Shaping a minibinder for an XRE family regulator

The target is an XRE family transcriptional regulator from Betaproteobacteria, possibly just one domain of it. Its site spans helices and loops that mix charged, polar and hydrophobic side chains.

Target sequence: MTSNPTAPPPELLRVVDAGALGPAIRARRRAQSLRIDDAASLSGVSVDLLSRLENGKGSVRLDKLLAVLDSLGLALVLGPKDHPTMQSVSRPGVEPAEQP

Starting binder, 93 residues: RRPRVLVHPPPEAHTLGDLLRALREAREAGDERAVRRVRDQFREILRRGLEAIAESGDDEVELAFLDEDGRVSPDNRRRYSAEALERLLRRVQ

Here is the predicted structure of the unmutated complex.
């Protein structure tokens, strides 16, 4: 059974720390059936850098992170925590709870 | 100024990643005709991106892949630096 075939998967992630992005990046890469070496090439980074990023290890320059995100079709949004758009995003780790 | 290149890919490709995957699959299958076709398409797109960067003087180019209906979805638009395009060119020789 595929999860949430009718409802869109959570497309937005509220990032709470540096480690929250790694699993999401890996999931996005895998959803596109990309090998890690191919994804690194598309992002203009080393395989080692992408591997560390996906595993939440070490540090990564911001410009490299942004390149990886863009190469996978992802983007960052920056805003006040109390902005209505930011508040509409589900908390990290909240699975598809049906809304009333 | 960020230049944009519209890409008319083969029917199954919506990103450079799709082309790279197609190239890998063709090589694993030993399909030399498909390898040449995909590689040549890939290299042409990369060179057009590099030319657009050079002409604009910008740091990056946006490649926008058209789908079967001639439209571009947000996921089919990706930005690439000259460094990334050059690395990909070396990789797909």
């Amino acid at each position: 059974m595929t999860s949430n075939p009718t409802a869109p998967p959570p497309e937005l992630l509220r990032v709470v720390d540096a480690g929250a992005l790694g699993p999401a990046i890996r999931a996005r890469r895998r959803a596109q059936s990309l090998r890690i070496d191919d994804a690194a090439s598309l992002s203009g980074v080393s395989v080692d850098l992408l591997s560390r990023l996906e595993n939440g290890k070490g540090s990564v320059r911001l410009d490299k992170l942004l390149a990886v995100l863009d190469s996978l079709g992802l983007a960052l949004v920056l805003g006040p925590k109390d902005h209505p758009t930011m508040q509409s995003v589900s908390r990290p780790g909240v699975e598809p709870a049906e809304q009333p | 100024r960020r230049p944009r290149v519209l890409v008319h890919p083969p029917p199954e490709a919506h990103t450079l990643g799709d082309l790279l995957r197609a190239l890998r699959e063709a090589r694993e299958a030993g399909d030399e005709r498909a390898v040449r076709r995909v590689r040549d398409q890939f290299r042409e797109i990369l060179r057009r991106g590099l030319e657009a960067i050079a002409e604009s003087g910008d740091d990056e180019v946006e490649l926008a892949f058209l789908d079967e209906d001639g439209r571009v979805s947000p996921d089919n638009r990706r930005r690439y630096s000259a460094e990334a395009l050059e690395r990909l060119l070396r990789r797909v020789q």

Every structure and outcome here comes from computation, and none from measurement. Substitutions are always in the binder, and each mutant is compared with the parent sequence, the best design so far.

Q: With alanine in place of Gly17 and valine in place of Leu20, is the binder predicted to lose grip?

A: Yes, its predicted grip loosens sharply. In the parent's first helix, Gly17 grazes target Leu34 and Leu42, while Leu20 rests against target Asp38 and Leu42. The mutant has no reliable placement, and the effects of the two substitutions cannot be separated.

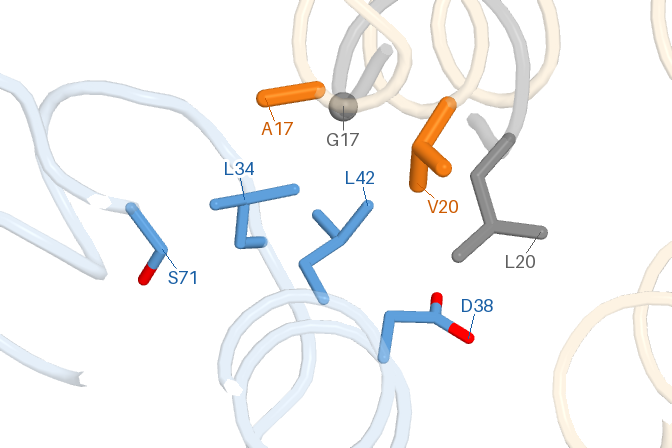
Ala17 and Val20 near target Leu34, Asp38 and Leu42, with old side chains gray, new ones orange and target residues blue. In every panel, a dashed line is a polar contact in that particular model; the text goes by what most predictions agree on, which may be fewer bonds.

Q: Is valine in place of Leu20, with arginine in place of Asp69 and phenylalanine in place of Leu85, a predicted gain or loss?

A: Seemingly a large loss. Only Leu20 has steady target contacts, but no convincing complex emerges to show whether shortening it matters more than the other changes.

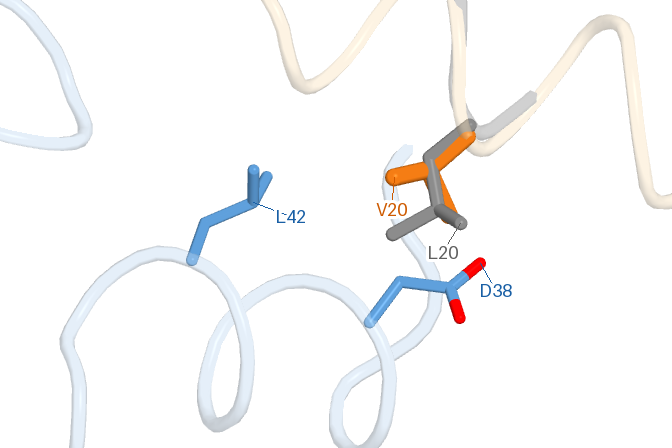
Valine in place of Leu20, overlaid on the parent's pose beside target Asp38 and Leu42.

Q: Do methionine in place of Leu88 and lysine in place of Arg91 enhance predicted affinity?

A: No, it is diminished. In the parent's third helix, Leu88 lies against target Ser41 and Leu42, while Arg91 forms salt bridges with target Asp37 and Asp38 and a hydrogen bond with Ser41. The mutant's position is uncertain. Lysine keeps the charge, so altered shape or hydrogen bonding may be responsible.

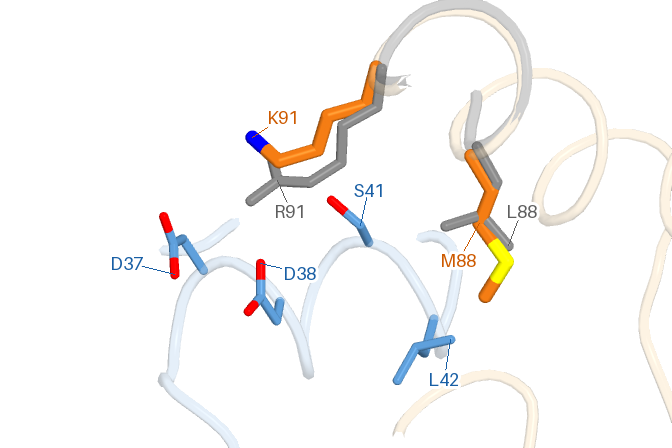
Met88 and Lys91 on the parent's pose, near target Asp37, Asp38, Ser41 and Leu42.

Q: Would alanine in place of Gly17 and isoleucine in place of Arg91 loosen the modelled grip?

A: No, the modelled grip tightens, and this mutant becomes the parent sequence. Ala17 now sits against target Leu34, and its methyl group may also steady the helix. Ile91 gives up the salt bridges and only skims target Ser41. Binder Arg24 gains packing against target Asp38, while Leu88 loses target Ser41. Neither substitution can take sole credit, but the salt bridges from position 91 appear dispensable.

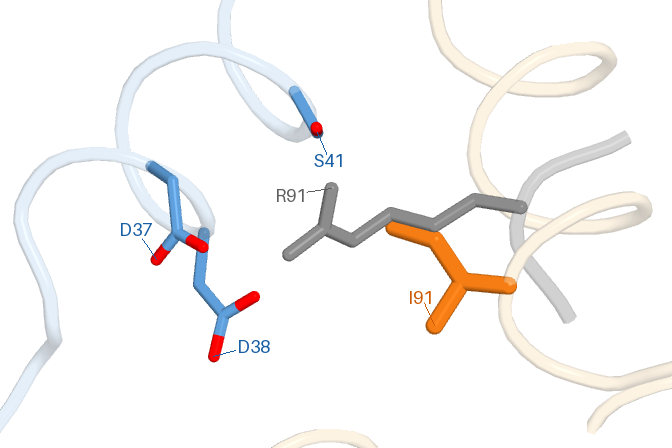
Isoleucine in place of Arg91 near target Asp37, Asp38 and Ser41.

Q: Are methionine in place of Leu20 and glutamate in place of Arg24 a computed gain or loss?

A: Seemingly a heavy loss. Arg24 forms a salt bridge with target Asp38, despite lying near the like-charged target Arg35. Glutamate could suit Arg35 but repel Asp38, which Leu20 also touches. Without a dependable pose, this remains conjecture.

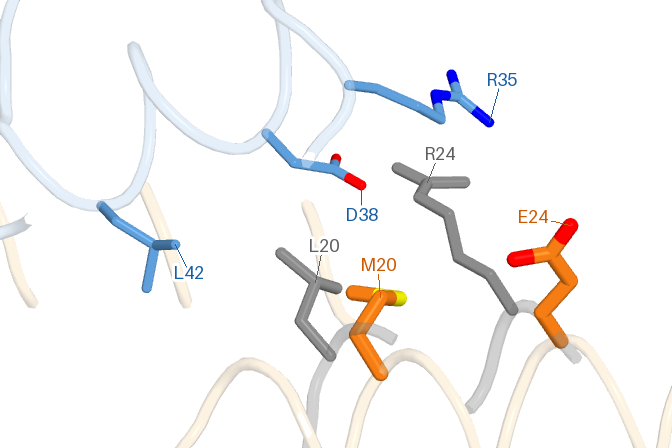
Met20 and Glu24 on the parent's pose, near target Arg35, Asp38 and Leu42.

Q: Is predicted affinity enhanced by leucine in place of Ala84, histidine in place of Arg87 and phenylalanine in place of Leu88?

A: No, it is greatly diminished. Ala84 brushes target Ser41, Leu42 and Gly44, Arg87 hydrogen-bonds to the target's Val45 backbone, and Leu88 meets target Leu42. The mutant finds no clear seat, perhaps because leucine and phenylalanine crowd this face while histidine lacks arginine's reach.

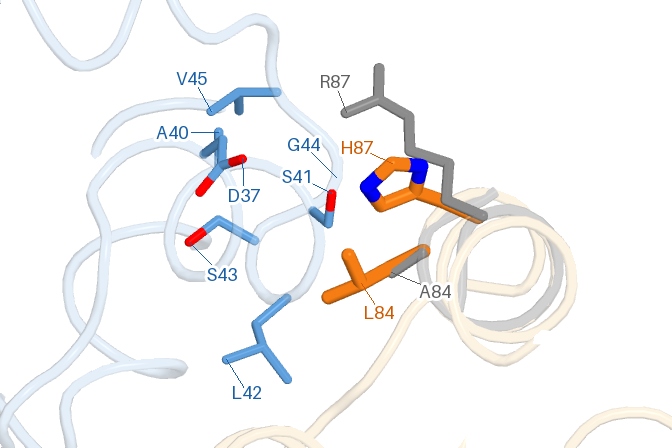
Leu84 and His87 on the parent's pose, near target Ser41, Leu42, Gly44 and Val45.

Q: Would serine in place of Arg21, tyrosine in place of Asp75 and tryptophan in place of Leu88 cost predicted grip?

A: Yes, a great deal. Arg21 hydrogen-bonds to the target's Gln32 backbone and rests on Ser33, while loop residue Asp75 pairs with target Arg28. Lost reach, lost charge or tryptophan's bulk beside target Leu42 could each explain why no trustworthy pose remains.

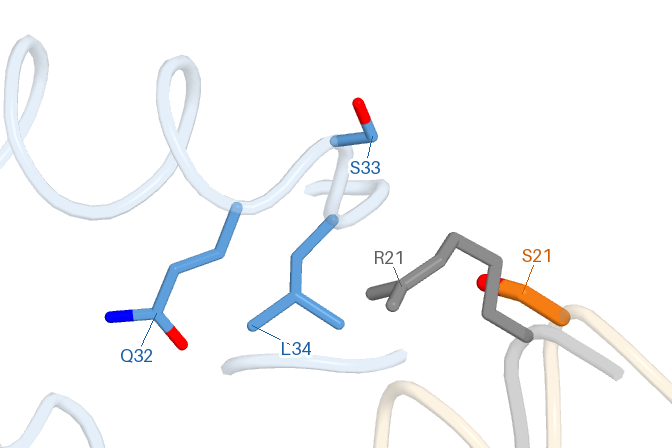
Serine in place of Arg21 on the parent's pose, near target Gln32, Ser33 and Leu34.

Q: Are arginine in place of Gln41 and serine in place of Asn76 a predicted gain or loss?

A: Seemingly a gain, and both are carried forward. Neither position, in the second helix and a loop respectively, steadily touches the target before or after. Binder Arg87 even loses its packing on target Val45, so the contacts do not explain the improvement.

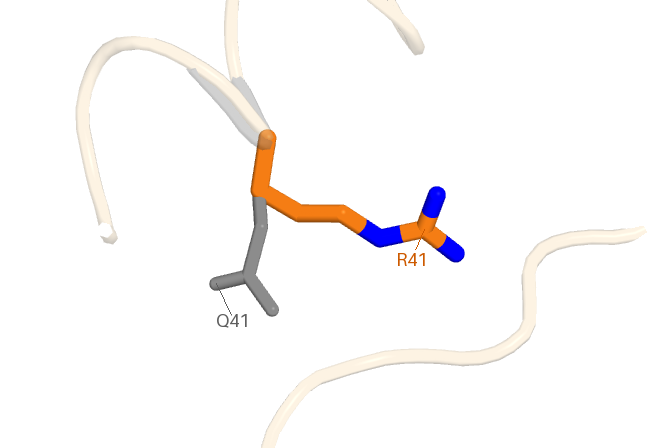
Arginine in place of binder Gln41, with no target residue close enough to draw.

Q: Do glutamate in place of Leu6, isoleucine in place of Val7 and isoleucine in place of Leu88 enhance modelled affinity?

A: No, it falls steeply. Positions 6 and 7, in the first strand, have no lasting target contacts, whereas Leu88 meets target Leu42. The mutant cannot be placed reliably. Isoleucine's earlier branch might spoil that fit, or the strand changes might disturb the fold.

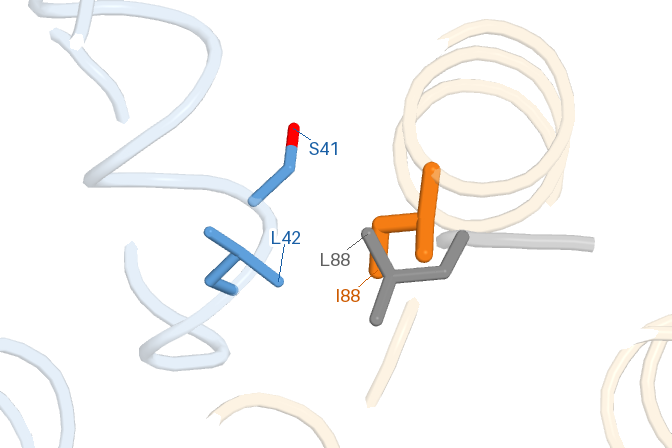
Isoleucine in place of Leu88 near target Ser41 and Leu42.

Q: With glutamate in place of Ala17, isoleucine in place of Leu20 and methionine in place of Arg79, would predicted grip loosen?

A: Yes, severely. Ala17 and Leu20 cover target Leu34 and Leu42, and third-strand Arg79 holds target Asp70 through a salt bridge and a backbone hydrogen bond. No firm pose survives. Plausibly, glutamate suits the hydrophobic patch poorly and neutral methionine leaves the aspartate unpaired.

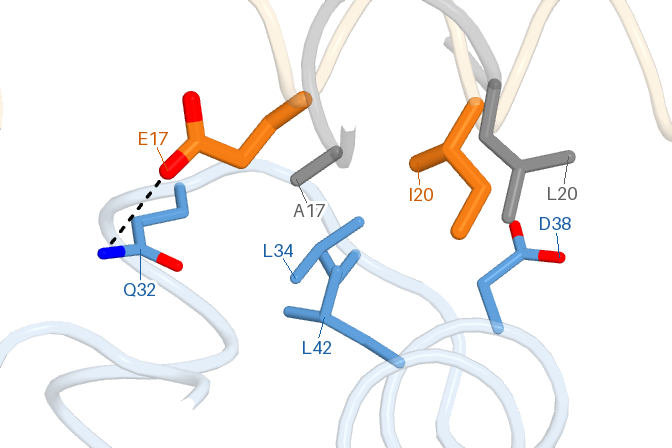
Glu17 and Ile20 near target Leu34, Asp38 and Leu42.

Q: Are valine in place of Leu20 and isoleucine in place of Leu88 a modelled gain or loss?

A: Seemingly a large loss. Both leucines press against target Leu42, from different helices. Both replacements branch next to the backbone, which may change that shared packing, though the mutant's placement is too uncertain to tell.

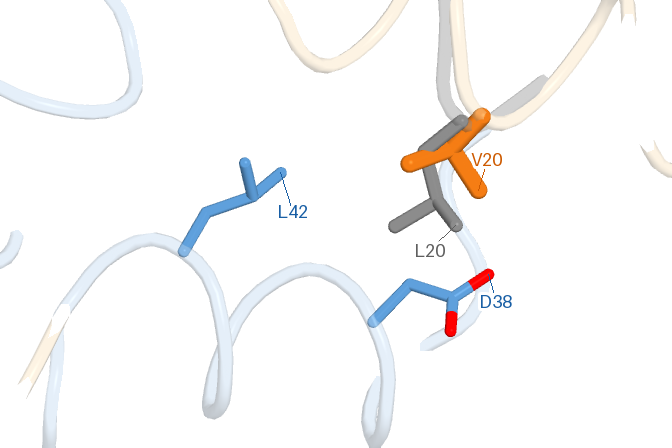
Valine in place of Leu20 on the parent's pose, beside target Asp38 and Leu42.

Q: Is computed affinity enhanced by tyrosine in place of Arg24, alanine in place of Arg78 and glutamate in place of Arg87?

A: No, it is much diminished. Arg24 pairs with target Asp38, Arg78 hydrogen-bonds to the target backbone at Asp70 and Ser71, and Arg87 does so at Val45. Removing these long, positive donors together probably explains the absence of a credible pose.

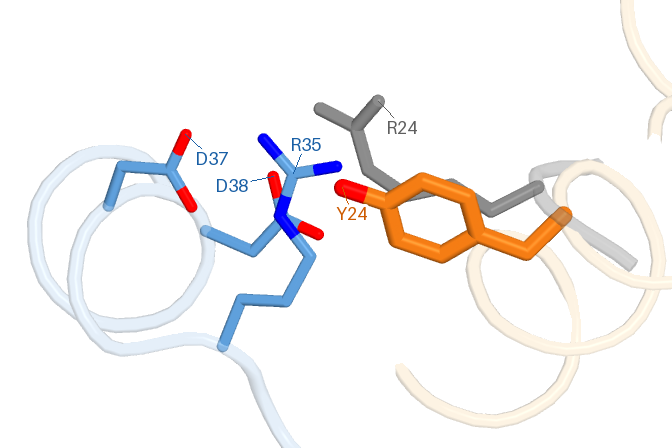
Tyrosine in place of Arg24 on the parent's pose, near target Arg35, Asp37 and Asp38.

Q: Would arginine in place of His14, leucine in place of Ser73 and phenylalanine in place of Leu85 loosen the predicted grip?

A: No, it is predicted to tighten, making this the new parent sequence. Positions 14 and 73 lie in loops and 85 in the third helix, all without steady target contacts before or after. Binder Arg87 regains its packing on target Val45, so the benefit may be indirect, with no single substitution identifiable as its source.

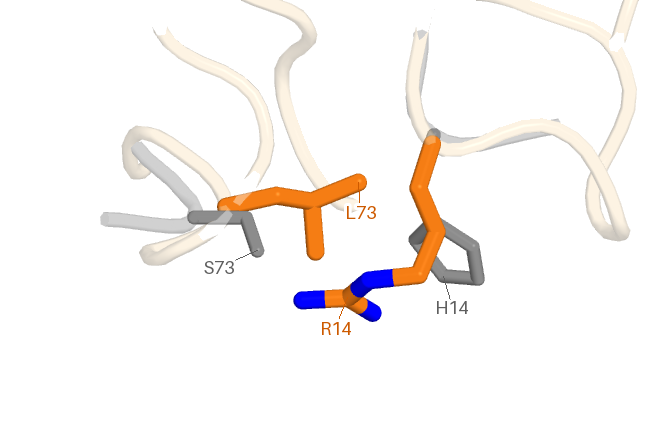
Arg14 and Leu73, with no target residue close enough to draw.

Q: Are alanine in place of Asp40, valine in place of Ala64 and isoleucine in place of Leu88 a predicted gain or loss?

A: Seemingly a major loss. Positions 40 and 64, in the second helix and second strand, stay off the interface. The binder docks differently, with Ile88 against target Leu34 where Leu88 meets Leu42, suggesting that isoleucine fits the original arrangement poorly.

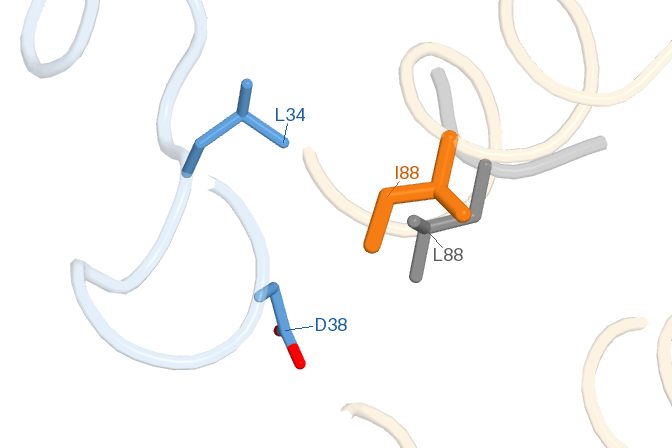
Isoleucine in place of Leu88 near target Leu34 and Asp38, with the parent laid onto the new pose.

Q: Do alanine in place of Pro9, valine in place of Leu20 and proline in place of Glu68 enhance predicted affinity?

A: No, it is comparable, and the parent sequence stays. Val20 keeps leucine's contacts with target Asp38 and Leu42, binder Leu88 picks up target Ser41, and neither loop position steadily touches the target. Valine can therefore serve here, and its earlier losses may reflect the accompanying substitutions or different parents.

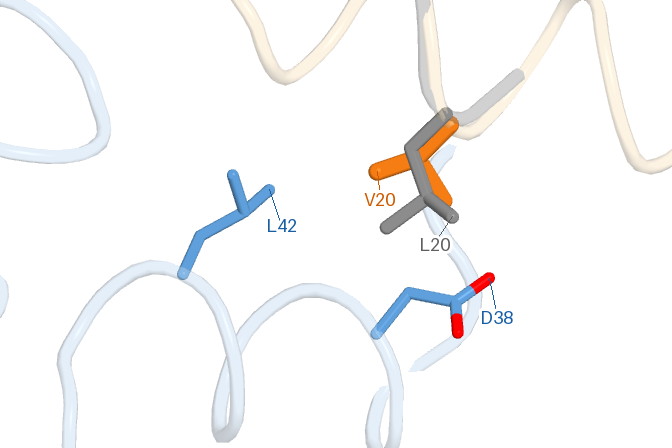
Valine in place of Leu20 beside target Asp38 and Leu42.

Q: Would proline in place of Val72 and isoleucine in place of Leu88 weaken the computed grip?

A: Yes, it loosens greatly. Loop position 72 has no steady target contact either way. The binder again shifts, and position 88 trades target Leu42 for Leu34. The same shift with a different companion substitution points toward isoleucine.

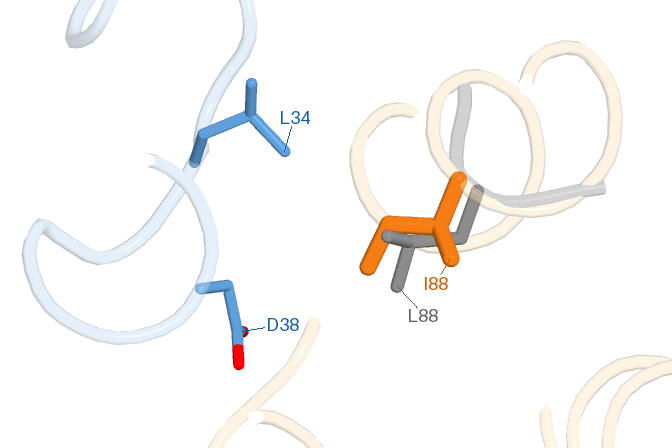
Ile88 near target Leu34 and Asp38, with the parent laid onto the new pose.

Q: Are phenylalanine in place of Ala17, aspartate in place of Ser81 and glutamine in place of Ala84 a predicted gain or loss?

A: Seemingly a large loss. Ala17 nestles against target Leu34, Ser81 skims target Gly44, and Ala84 lightly meets the target from Ser41 to Gly44. Larger side chains may hold the surfaces apart, though no reliable pose confirms this.

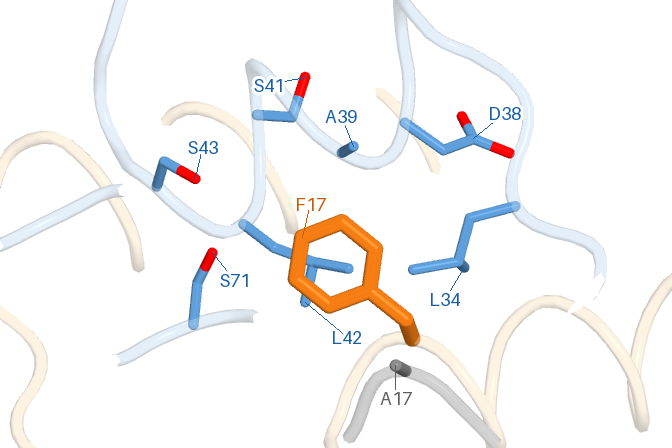
Phenylalanine in place of Ala17 on the parent's pose, near target Leu34, Asp38 and Leu42.

Q: Do valine in place of Ala64 and isoleucine in place of Leu88 enhance modelled affinity?

A: No, it is sharply diminished. Val64 remains off the interface, Ile88 meets target Leu34 instead of Leu42, and binder Arg78 loses its hydrogen bond to the target's Asp70 backbone. Isoleucine at 88 is never tested alone, but it is the likeliest cause of these recurring losses.

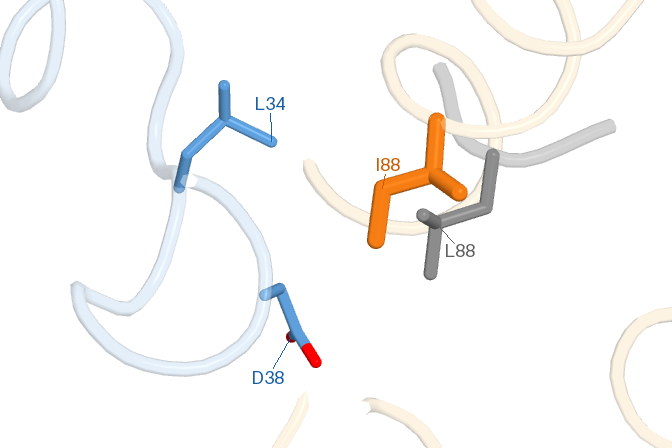
Isoleucine in place of Leu88 beside target Leu34 and Asp38, with the parent laid onto the new pose.

Q: With glutamine in place of Arg78 and arginine in place of Ile91, would the binder lose predicted grip?

A: Yes, by a wide margin. Gln78 hydrogen-bonds to target Asp70 and still touches Ser71, but lacks arginine's bond to the Ser71 backbone and its packing on Gly73. Arg91 restores salt bridges with target Asp37 and Asp38, and binder Arg87 and Leu88 gain packing. However, Ala17 leaves target Leu34, Arg21 leaves target Ser33, and Arg79 loses its backbone bond to target Asp70. These losses apparently outweigh the gains, and either substitution could be responsible.

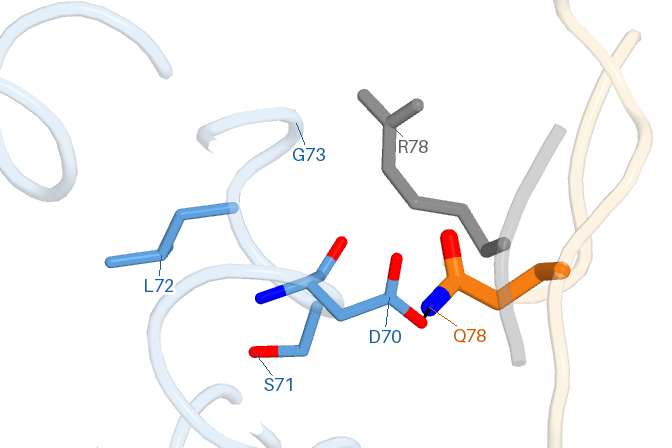
Glutamine in place of Arg78 near target Asp70, Ser71, Leu72 and Gly73.

The best design overall carries Arg14, Ala17, Arg41, Leu73, Ser76, Phe85 and Ile91. It is predicted to bind far better than the starting binder, with a confidently modelled interface.

Final sequence: RRPRVLVHPPPEARTLADLLRALREAREAGDERAVRRVRDRFREILRRGLEAIAESGDDEVELAFLDEDGRVLPDSRRRYSAEAFERLLRIVQ

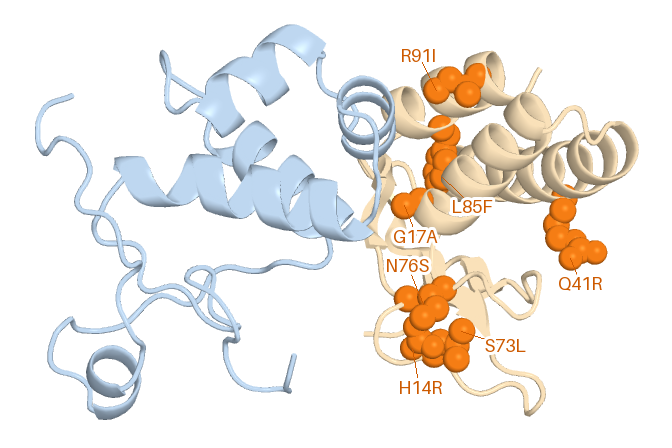
The final complex, with the target pale blue, the binder pale orange and side chains that differ from the start as orange spheres.

The predictions favor a compact hydrophobic center: alanine at binder position 17 against target Leu34, and leucines at 20 and 88 against target Leu42. Valine can be tolerated at 20, but every mutant replacing Leu88 fares worse. Around this center they favor long, positive hydrogen-bond donors, with Arg24 and Arg79 pairing with target Asp38 and Asp70, and Arg21, Arg78 and Arg87 reaching the target backbone at Gln32, Asp70 and Ser71, and Val45 respectively.

Because substitutions always come in groups, the cautions are inferences. The predictions argue against bulk or negative charge at binder position 17, larger residues at 84, isoleucine or aromatic rings at 88, and removal of those arginines. They do not favor every available salt bridge, since the preferred design has isoleucine at 91 and leaves target Asp37 without one.